Student: The target is a bacterial spermine/spermidine acetyltransferase, with this sequence: MAIVREATKDDVKTCAKIEKQSSTESIEIIEDEIEKQIGDEDHFIYVAEEDGKVIGFISAEWQRWNNSVFIDSLYIDEGYRRKGYGSLLLKQMIQKSREIRAKKVFIDVEAGNKNAIILYLRHGFEINGYVQDFYRSKKEGNAVFLVLYNKYPR

The starting design is a 79-residue minibinder: SLFDDDDDYEPKLATFDIAGFRLYALYRVLPGEDPTAVFKFGTNLDRLEDSAPIRLPVTDGSEAEVVAKLEAFLRELLE

How does it sit?

Tutor: All structures and binding outcomes here come from computation, not from experiment. Residues we number above 100 belong to the target, and the rest to the binder.

The binder's strands and loops meet a target strand. Phe41 packs on Ile127 and Tyr130, Thr43 hydrogen-bonds to the Ile127 backbone, and Asn44 and Arg47 engage Glu126. Alongside, Phe21 and the binder's second helix lie against a target helix running from Lys114 to Arg122. Each step makes one or more swaps in the parent sequence, meaning the best design so far.

Student: Gly42, in the third strand, only grazes Ile127. What's the likely effect of Gly42 to Ser?

Tutor: Likely a loss in binding. The serine gains a hydrogen bond to the Ile127 backbone, so the contacts don't explain the drop. The parent sequence stays.

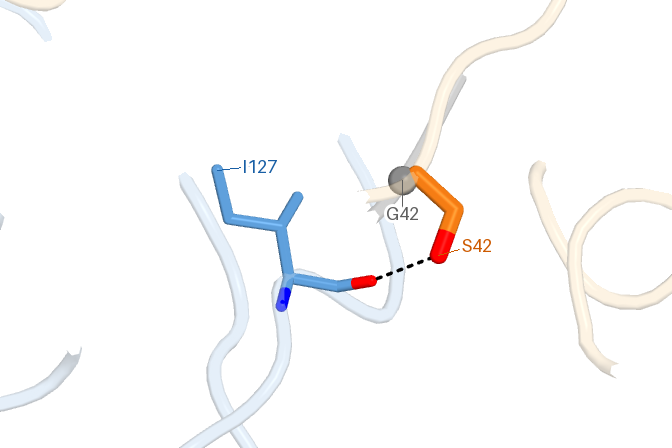
Gly42 to Ser beside Ile127, with the old side chain gray, the new one orange and target residues blue. Each close-up shows one of several predicted models, with close polar atoms joined by dashes; a bond that most other predictions lack is treated as absent in the text.

Student: Phe41 packs on Ile127 and Tyr130, Asn44 hydrogen-bonds to Glu126, and Ser51 brushes Asn128. What is the expected outcome of Phe41 to Tyr, Asn44 to Ser and Ser51 to Trp together?

Tutor: Probably greatly diminished binding, with no reliable placement on the target. A shorter side chain may miss Glu126, or the larger ones may crowd the strand, but we can't separate the causes.

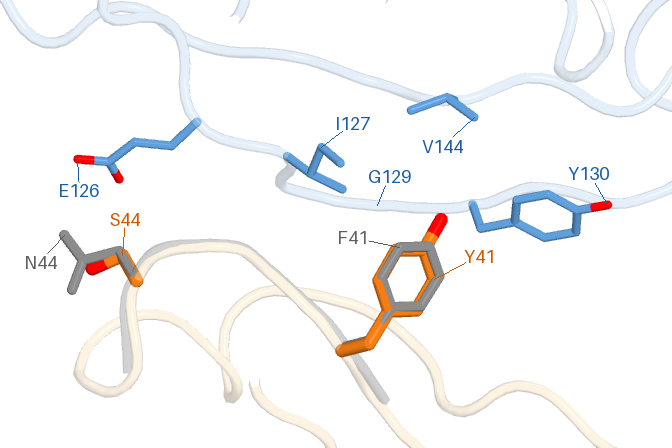
Phe41 to Tyr and Asn44 to Ser, with the target's Glu126, Ile127 and Tyr130.

Student: Ile54, in the fourth strand, rests on Tyr130. Weaker or stronger: the binder with Ile54 to Ala?

Tutor: Neither, by prediction. Alanine still reaches Tyr130, suggesting the extra bulk is dispensable. Ala52 gains a backbone hydrogen bond with Asn128, while Thr43 loses its side-chain hold on Ile127. The swap isn't kept.

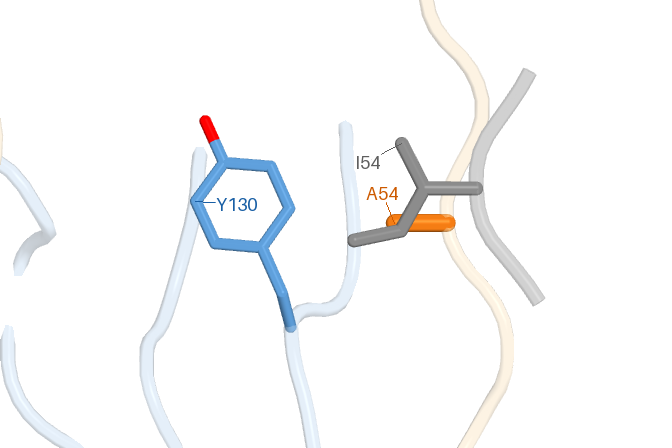
Ile54 to Ala next to the target's Tyr130.

Student: Phe21 covers Ile118, Leu121 and Arg122, Ala52 skims Tyr130, and Glu76 has a backbone hydrogen bond to Lys114. Is binding preserved, improved or reduced following Phe21 to Ala, Ala52 to Leu and Glu76 to Lys?

Tutor: Sharply reduced, in the prediction, and no convincing complex forms. Removing the ring could uncover the hydrophobic helix face, and lysine could repel Lys114, though neither swap is isolated.

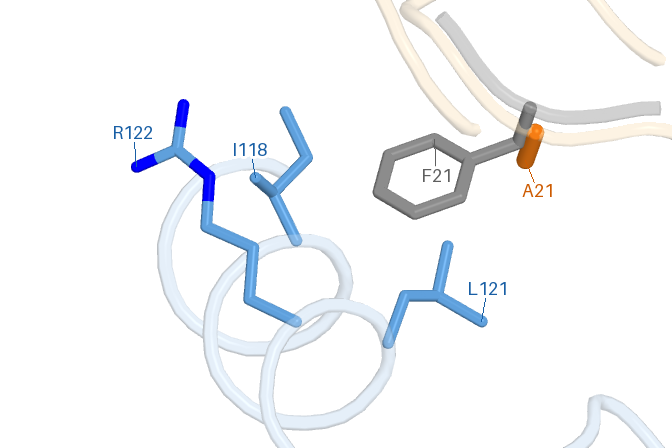
Phe21 to Ala facing the target's Ile118, Leu121 and Arg122.

Student: Back to Phe41, which spans Ile127 and Tyr130. What's the likely effect of Phe41 to Leu?

Tutor: Likely a loss in binding. Leucine keeps Ile127 but lets go of Tyr130. In this sequence, apparently, nothing compensates for the ring's reach.

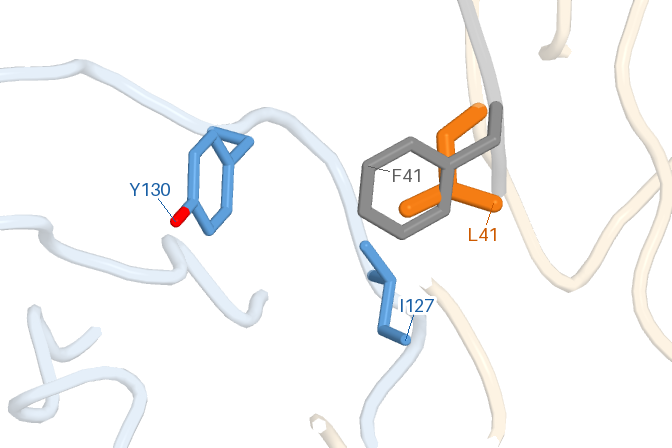
Phe41 to Leu with the target's Ile127 and Tyr130.

Student: Phe73, in the second helix, also packs on Tyr130. What should we expect from Phe73 to Leu?

Tutor: Probably much diminished binding. Leucine makes no lasting contact with the target. It is still hydrophobic, so the phenyl ring's length and flat shape seem to be what suit Tyr130.

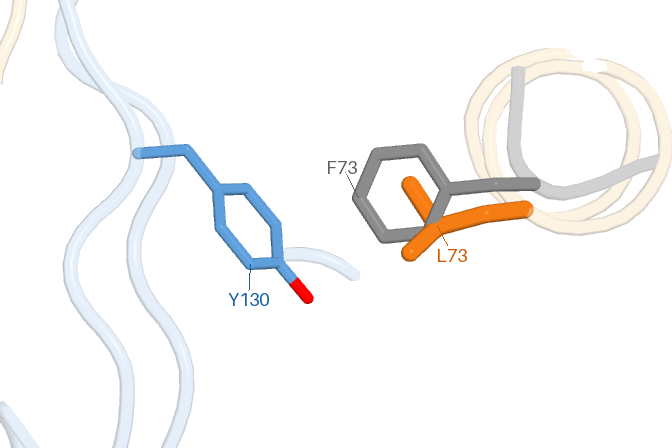
Phe73 to Leu near the target's Tyr130.

Student: Phe21 lies on the target helix, Leu78 lightly touches that helix, and Ala52 skims Tyr130. Weaker or stronger with Phe21 to Ile, Ala52 to Trp and Leu78 to Gln?

Tutor: Predicted to be far weaker, without a trustworthy binding position. Less hydrophobic cover for Ile118 and Leu121 is one possible cause, and crowding by tryptophan is another.

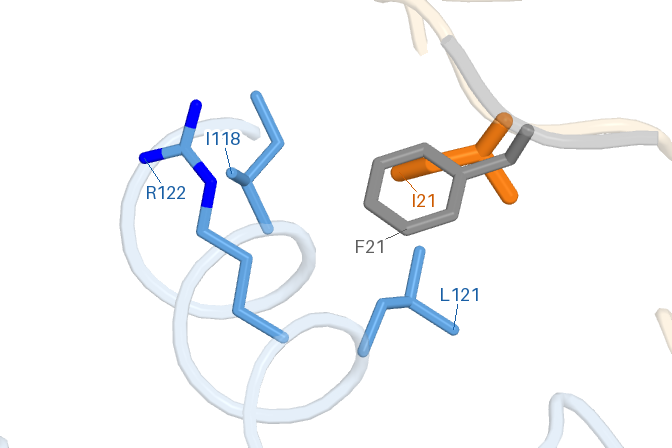
Phe21 to Ile opposite the target's Ile118, Leu121 and Arg122.

Student: Ser51 brushes Asn128, Leu78 sits at the edge of the target helix, and Glu79 bonds to Lys114 through its backbone. How does binding fare after Ser51 to Met, Leu78 to Asn and Glu79 to Arg?

Tutor: Heavily reduced, as modelled, and the binder's placement is uncertain. Asparagine is a poor match for nonpolar neighbors, and arginine brings positive charge near Lys114. Any of the three swaps might contribute.

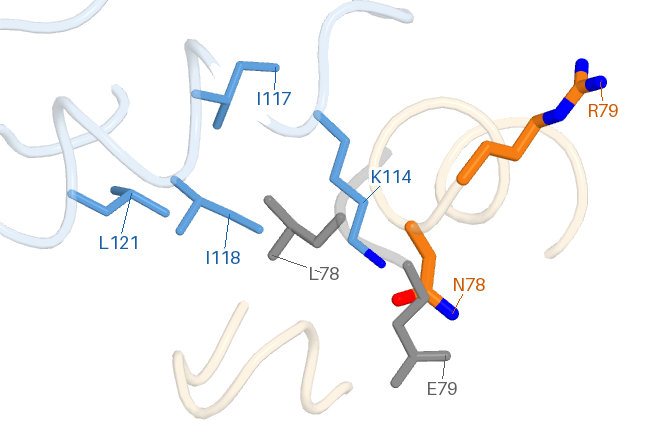
Leu78 to Asn and Glu79 to Arg, with the target's Lys114, Ile117, Ile118 and Leu121.

Student: Phe41 spans Ile127 and Tyr130, Gly42 grazes Ile127, and Ile54 rests on Tyr130. What's the likely effect of combining Phe41 to Leu, Gly42 to Ser and Ile54 to Ala?

Tutor: Likely a gain in binding, and this becomes the parent sequence. Leu41 packs on Ile127, Ser42 bonds to its backbone, and Ala54 just touches Tyr130 and Gln132. New hydrogen bonds join Ser51 to the Asn128 backbone and the Arg55 backbone to Gln132.

None of these swaps helps alone. Perhaps the smaller side chains together let the binder settle along the target strand in a way that favors these bonds.

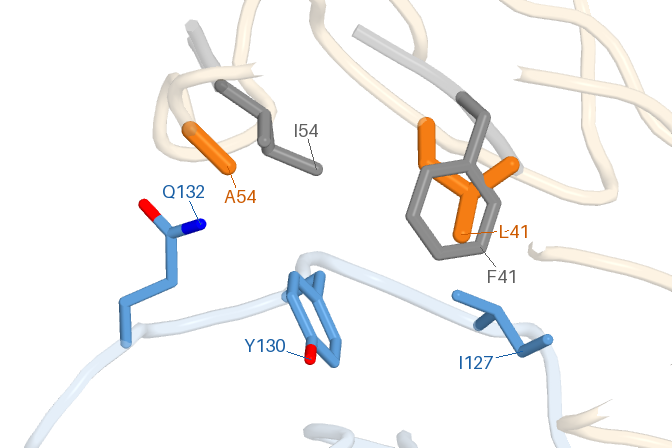
Phe41 to Leu and Ile54 to Ala, with the target's Ile127, Tyr130 and Gln132.

Student: Phe39 grazes Tyr130, Phe73 packs on it, and the Glu79 backbone bonds to Lys114. What is the expected outcome of Phe39 to Met, Phe73 to Trp and Glu79 to Ser?

Tutor: Probably a large decline in binding. Trp73 and Ser79 keep the old contacts, but Met39 has no stable partner. Phe21 loses Ile118, and Ser51 trades its hydrogen bond to Asn128 for packing. The binder may be shifting, with no single swap clearly responsible.

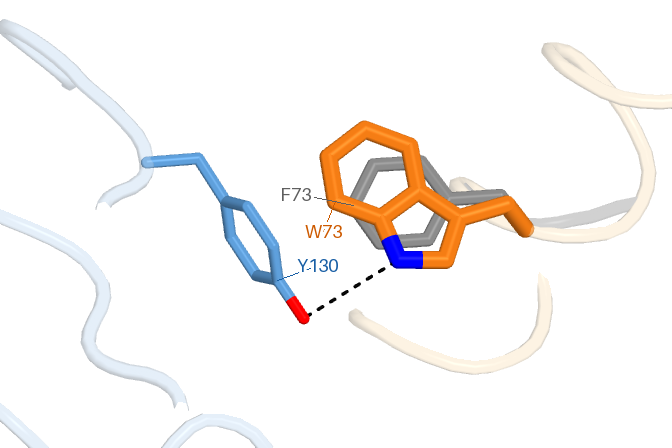
Phe73 to Trp against the target's Tyr130.

Student: Ala52, in a loop, lightly touches the stretch from Asn128 to Val131. Weaker or stronger with Ala52 to Pro?

Tutor: Stronger, by prediction, so proline joins the parent sequence. It packs on Gly129 and Val131, while Phe39 now packs on Tyr130 and Leu41 gains a backbone hydrogen bond with Gly129. Proline restricts its own backbone, which may hold the loop in a shape that helps the strands pair.

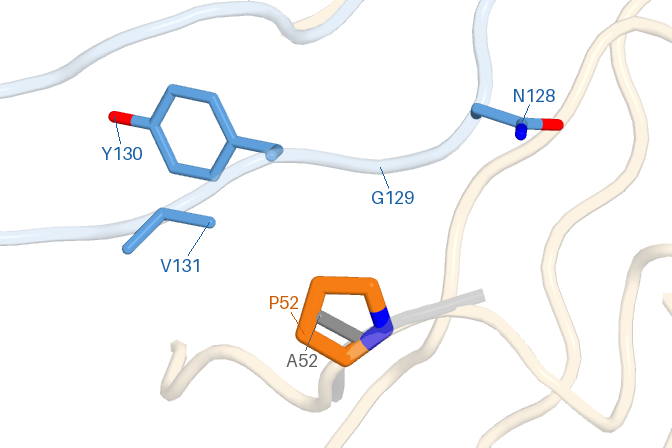
Ala52 to Pro along the target's Asn128, Gly129, Tyr130 and Val131.

Student: With Pro52 on Gly129 and Val131, is binding preserved, improved or reduced following Pro52 to Glu?

Tutor: Reduced, the prediction says. Glutamate keeps Val131 but loses Gly129, and Ser51 loses its bond to Asn128. That fits the idea that a compact, rigid residue organizes this loop. Proline stays.

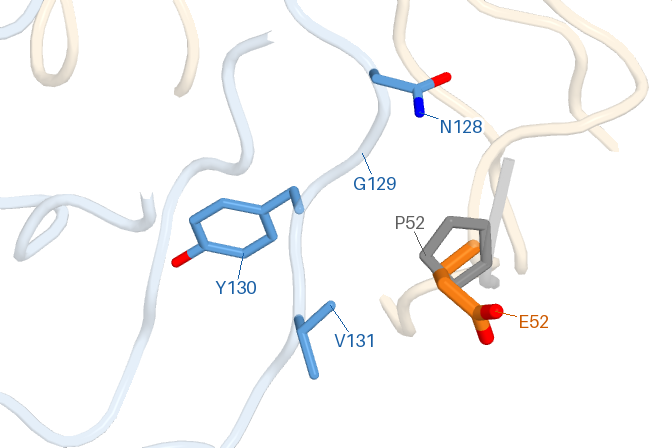
Pro52 to Glu beside the target's strand from Asn128 to Val131.

Student: Thr43 packs on Ile127 and bonds to its backbone. Arg47 forms a salt bridge with Glu126 and packs on Tyr149, and Phe73 meets Tyr130. What's the likely effect of Thr43 to Phe, Arg47 to Met and Phe73 to Trp?

Tutor: Likely a major loss in binding, with no dependable docked structure. The swaps remove a hydroxyl and a positive charge while adding bulk, and any of that could matter.

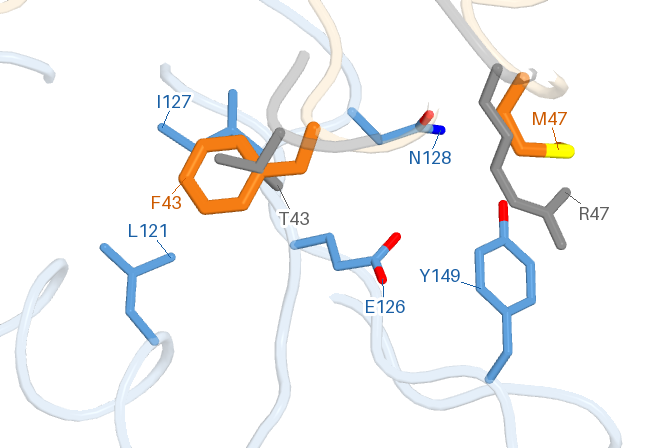
Thr43 to Phe and Arg47 to Met, with the target's Glu126, Ile127 and Tyr149.

Student: Thr43 holds Ile127 through both its backbone and its side chain. What should we expect from Thr43 to Ala alone?

Tutor: Probably severely diminished binding. The backbone bond survives, but the side-chain bond and packing go. Leu23 picks up contact with Ile127, yet Asn44 stops packing on Glu126 and Arg47 loses its salt bridge. Threonine's hydroxyl and methyl seem to anchor the loop, positioning its neighbors for Glu126.

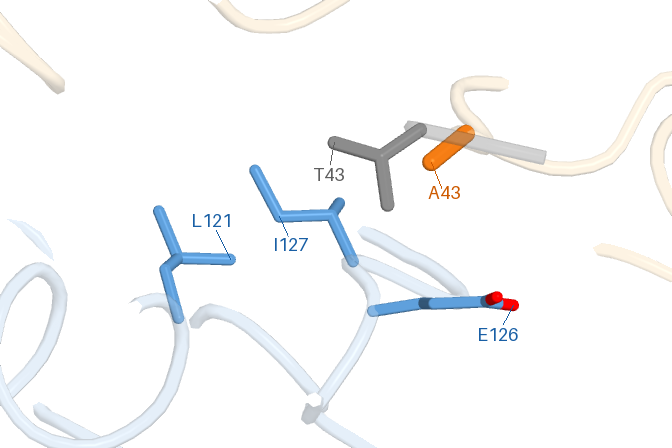
Thr43 to Ala near the target's Leu121, Glu126 and Ile127.

Student: Leu77, in the second helix, packs on Ala111, Ile117 and Val144. Weaker or stronger with Leu77 to Ile?

Tutor: Weaker, as computed. Isoleucine keeps Val144 and meets Tyr130, but leaves Ala111 and Ile117. The hydrogen bonds from Ser51 to Asn128 and Glu76 to Lys114 also go. The two residues are the same size, so branching closer to the backbone probably spoils the fit.

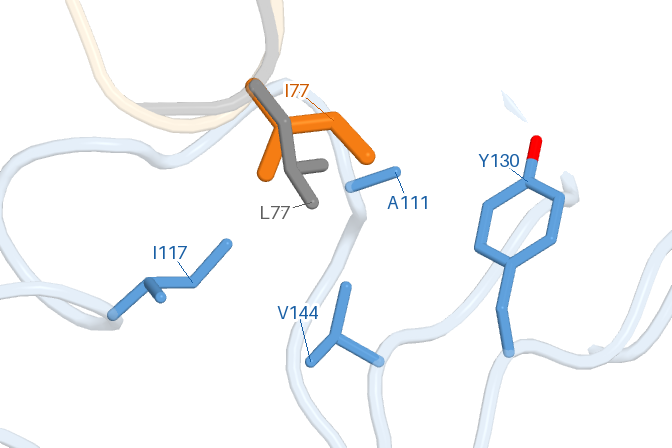
Leu77 to Ile among the target's Ala111, Ile117, Tyr130 and Val144.

Student: Phe21 packs on Ile118 and Leu121, Ala54 on Tyr130 and Gln132, and Leu78 on Ile118. What happens to binding after Phe21 to Trp, Ala54 to Val and Leu78 to Ile?

Tutor: It is predicted to be greatly reduced. Trp21 sits on Leu121 and Arg122, and Ile78 makes only glancing contacts, so neither packs firmly on Ile118. Val54 keeps alanine's partners. Leu77 gains Tyr130, but Phe39 loses it, and Leu41 loses its bond with Gly129. The altered shapes may jointly disturb the strand pairing.

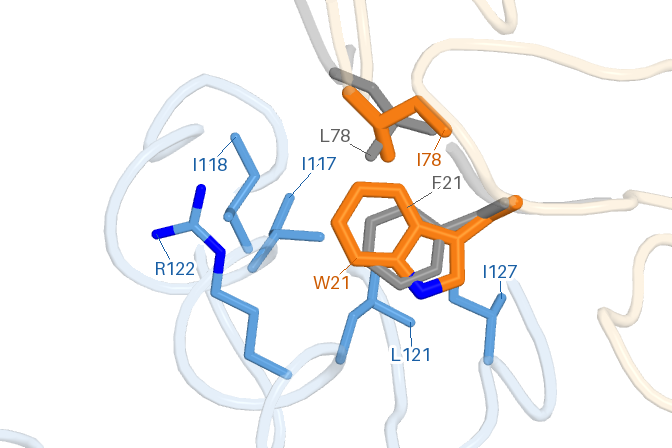
Phe21 to Trp and Leu78 to Ile, with the target's Ile118, Leu121 and Arg122.

Student: Which design is best overall?

Tutor: The one carrying Phe41 to Leu, Gly42 to Ser, Ile54 to Ala and Ala52 to Pro. It is predicted to bind far better than the start, with a confidently modelled interface: SLFDDDDDYEPKLATFDIAGFRLYALYRVLPGEDPTAVFKLSTNLDRLEDSPPARLPVTDGSEAEVVAKLEAFLRELLE

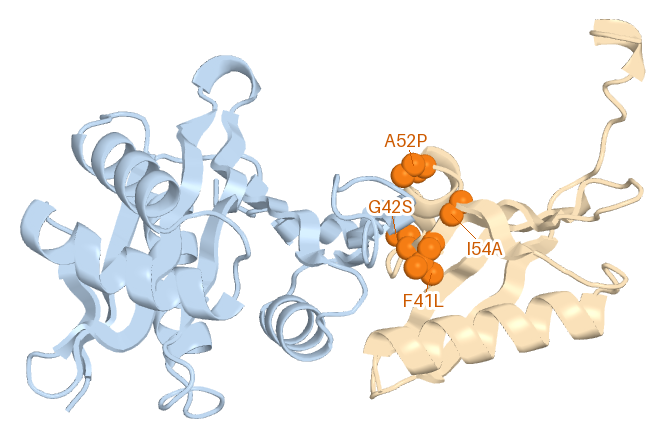
The final complex, with the target pale blue, the binder pale orange and side chains that differ from the start as orange spheres.

Student: So what does this target want from a binder?

Tutor: The predictions favor a close fit along the target strand from Glu126 to Gln132. That means backbone pairing through Leu41 and Thr43, small hydroxyl side chains at Ser42, Thr43 and Ser51, and a rigid Pro52 over Gly129 and Val131. Leu41, Ser42 and Ala54 are favored as a set. Glu126 takes a hydrogen-bond donor and a positive charge, supplied by Asn44 and Arg47.

They also favor aromatic packing on Tyr130, from Phe73 with Phe39 alongside, and leucine's shape at position 77 against Ala111, Ile117 and Val144. Phe21 and Leu78 give the target helix hydrophobic cover, and Glu76 forms a salt bridge with Lys114, although these three change only in combinations, so their individual worth is less certain.

The predictions argue against trimming Thr43 or Phe73, putting isoleucine at position 77, or replacing Pro52 with a flexible, charged residue. More tentatively, they disfavor tryptophans in this interface and positive charges near Lys114.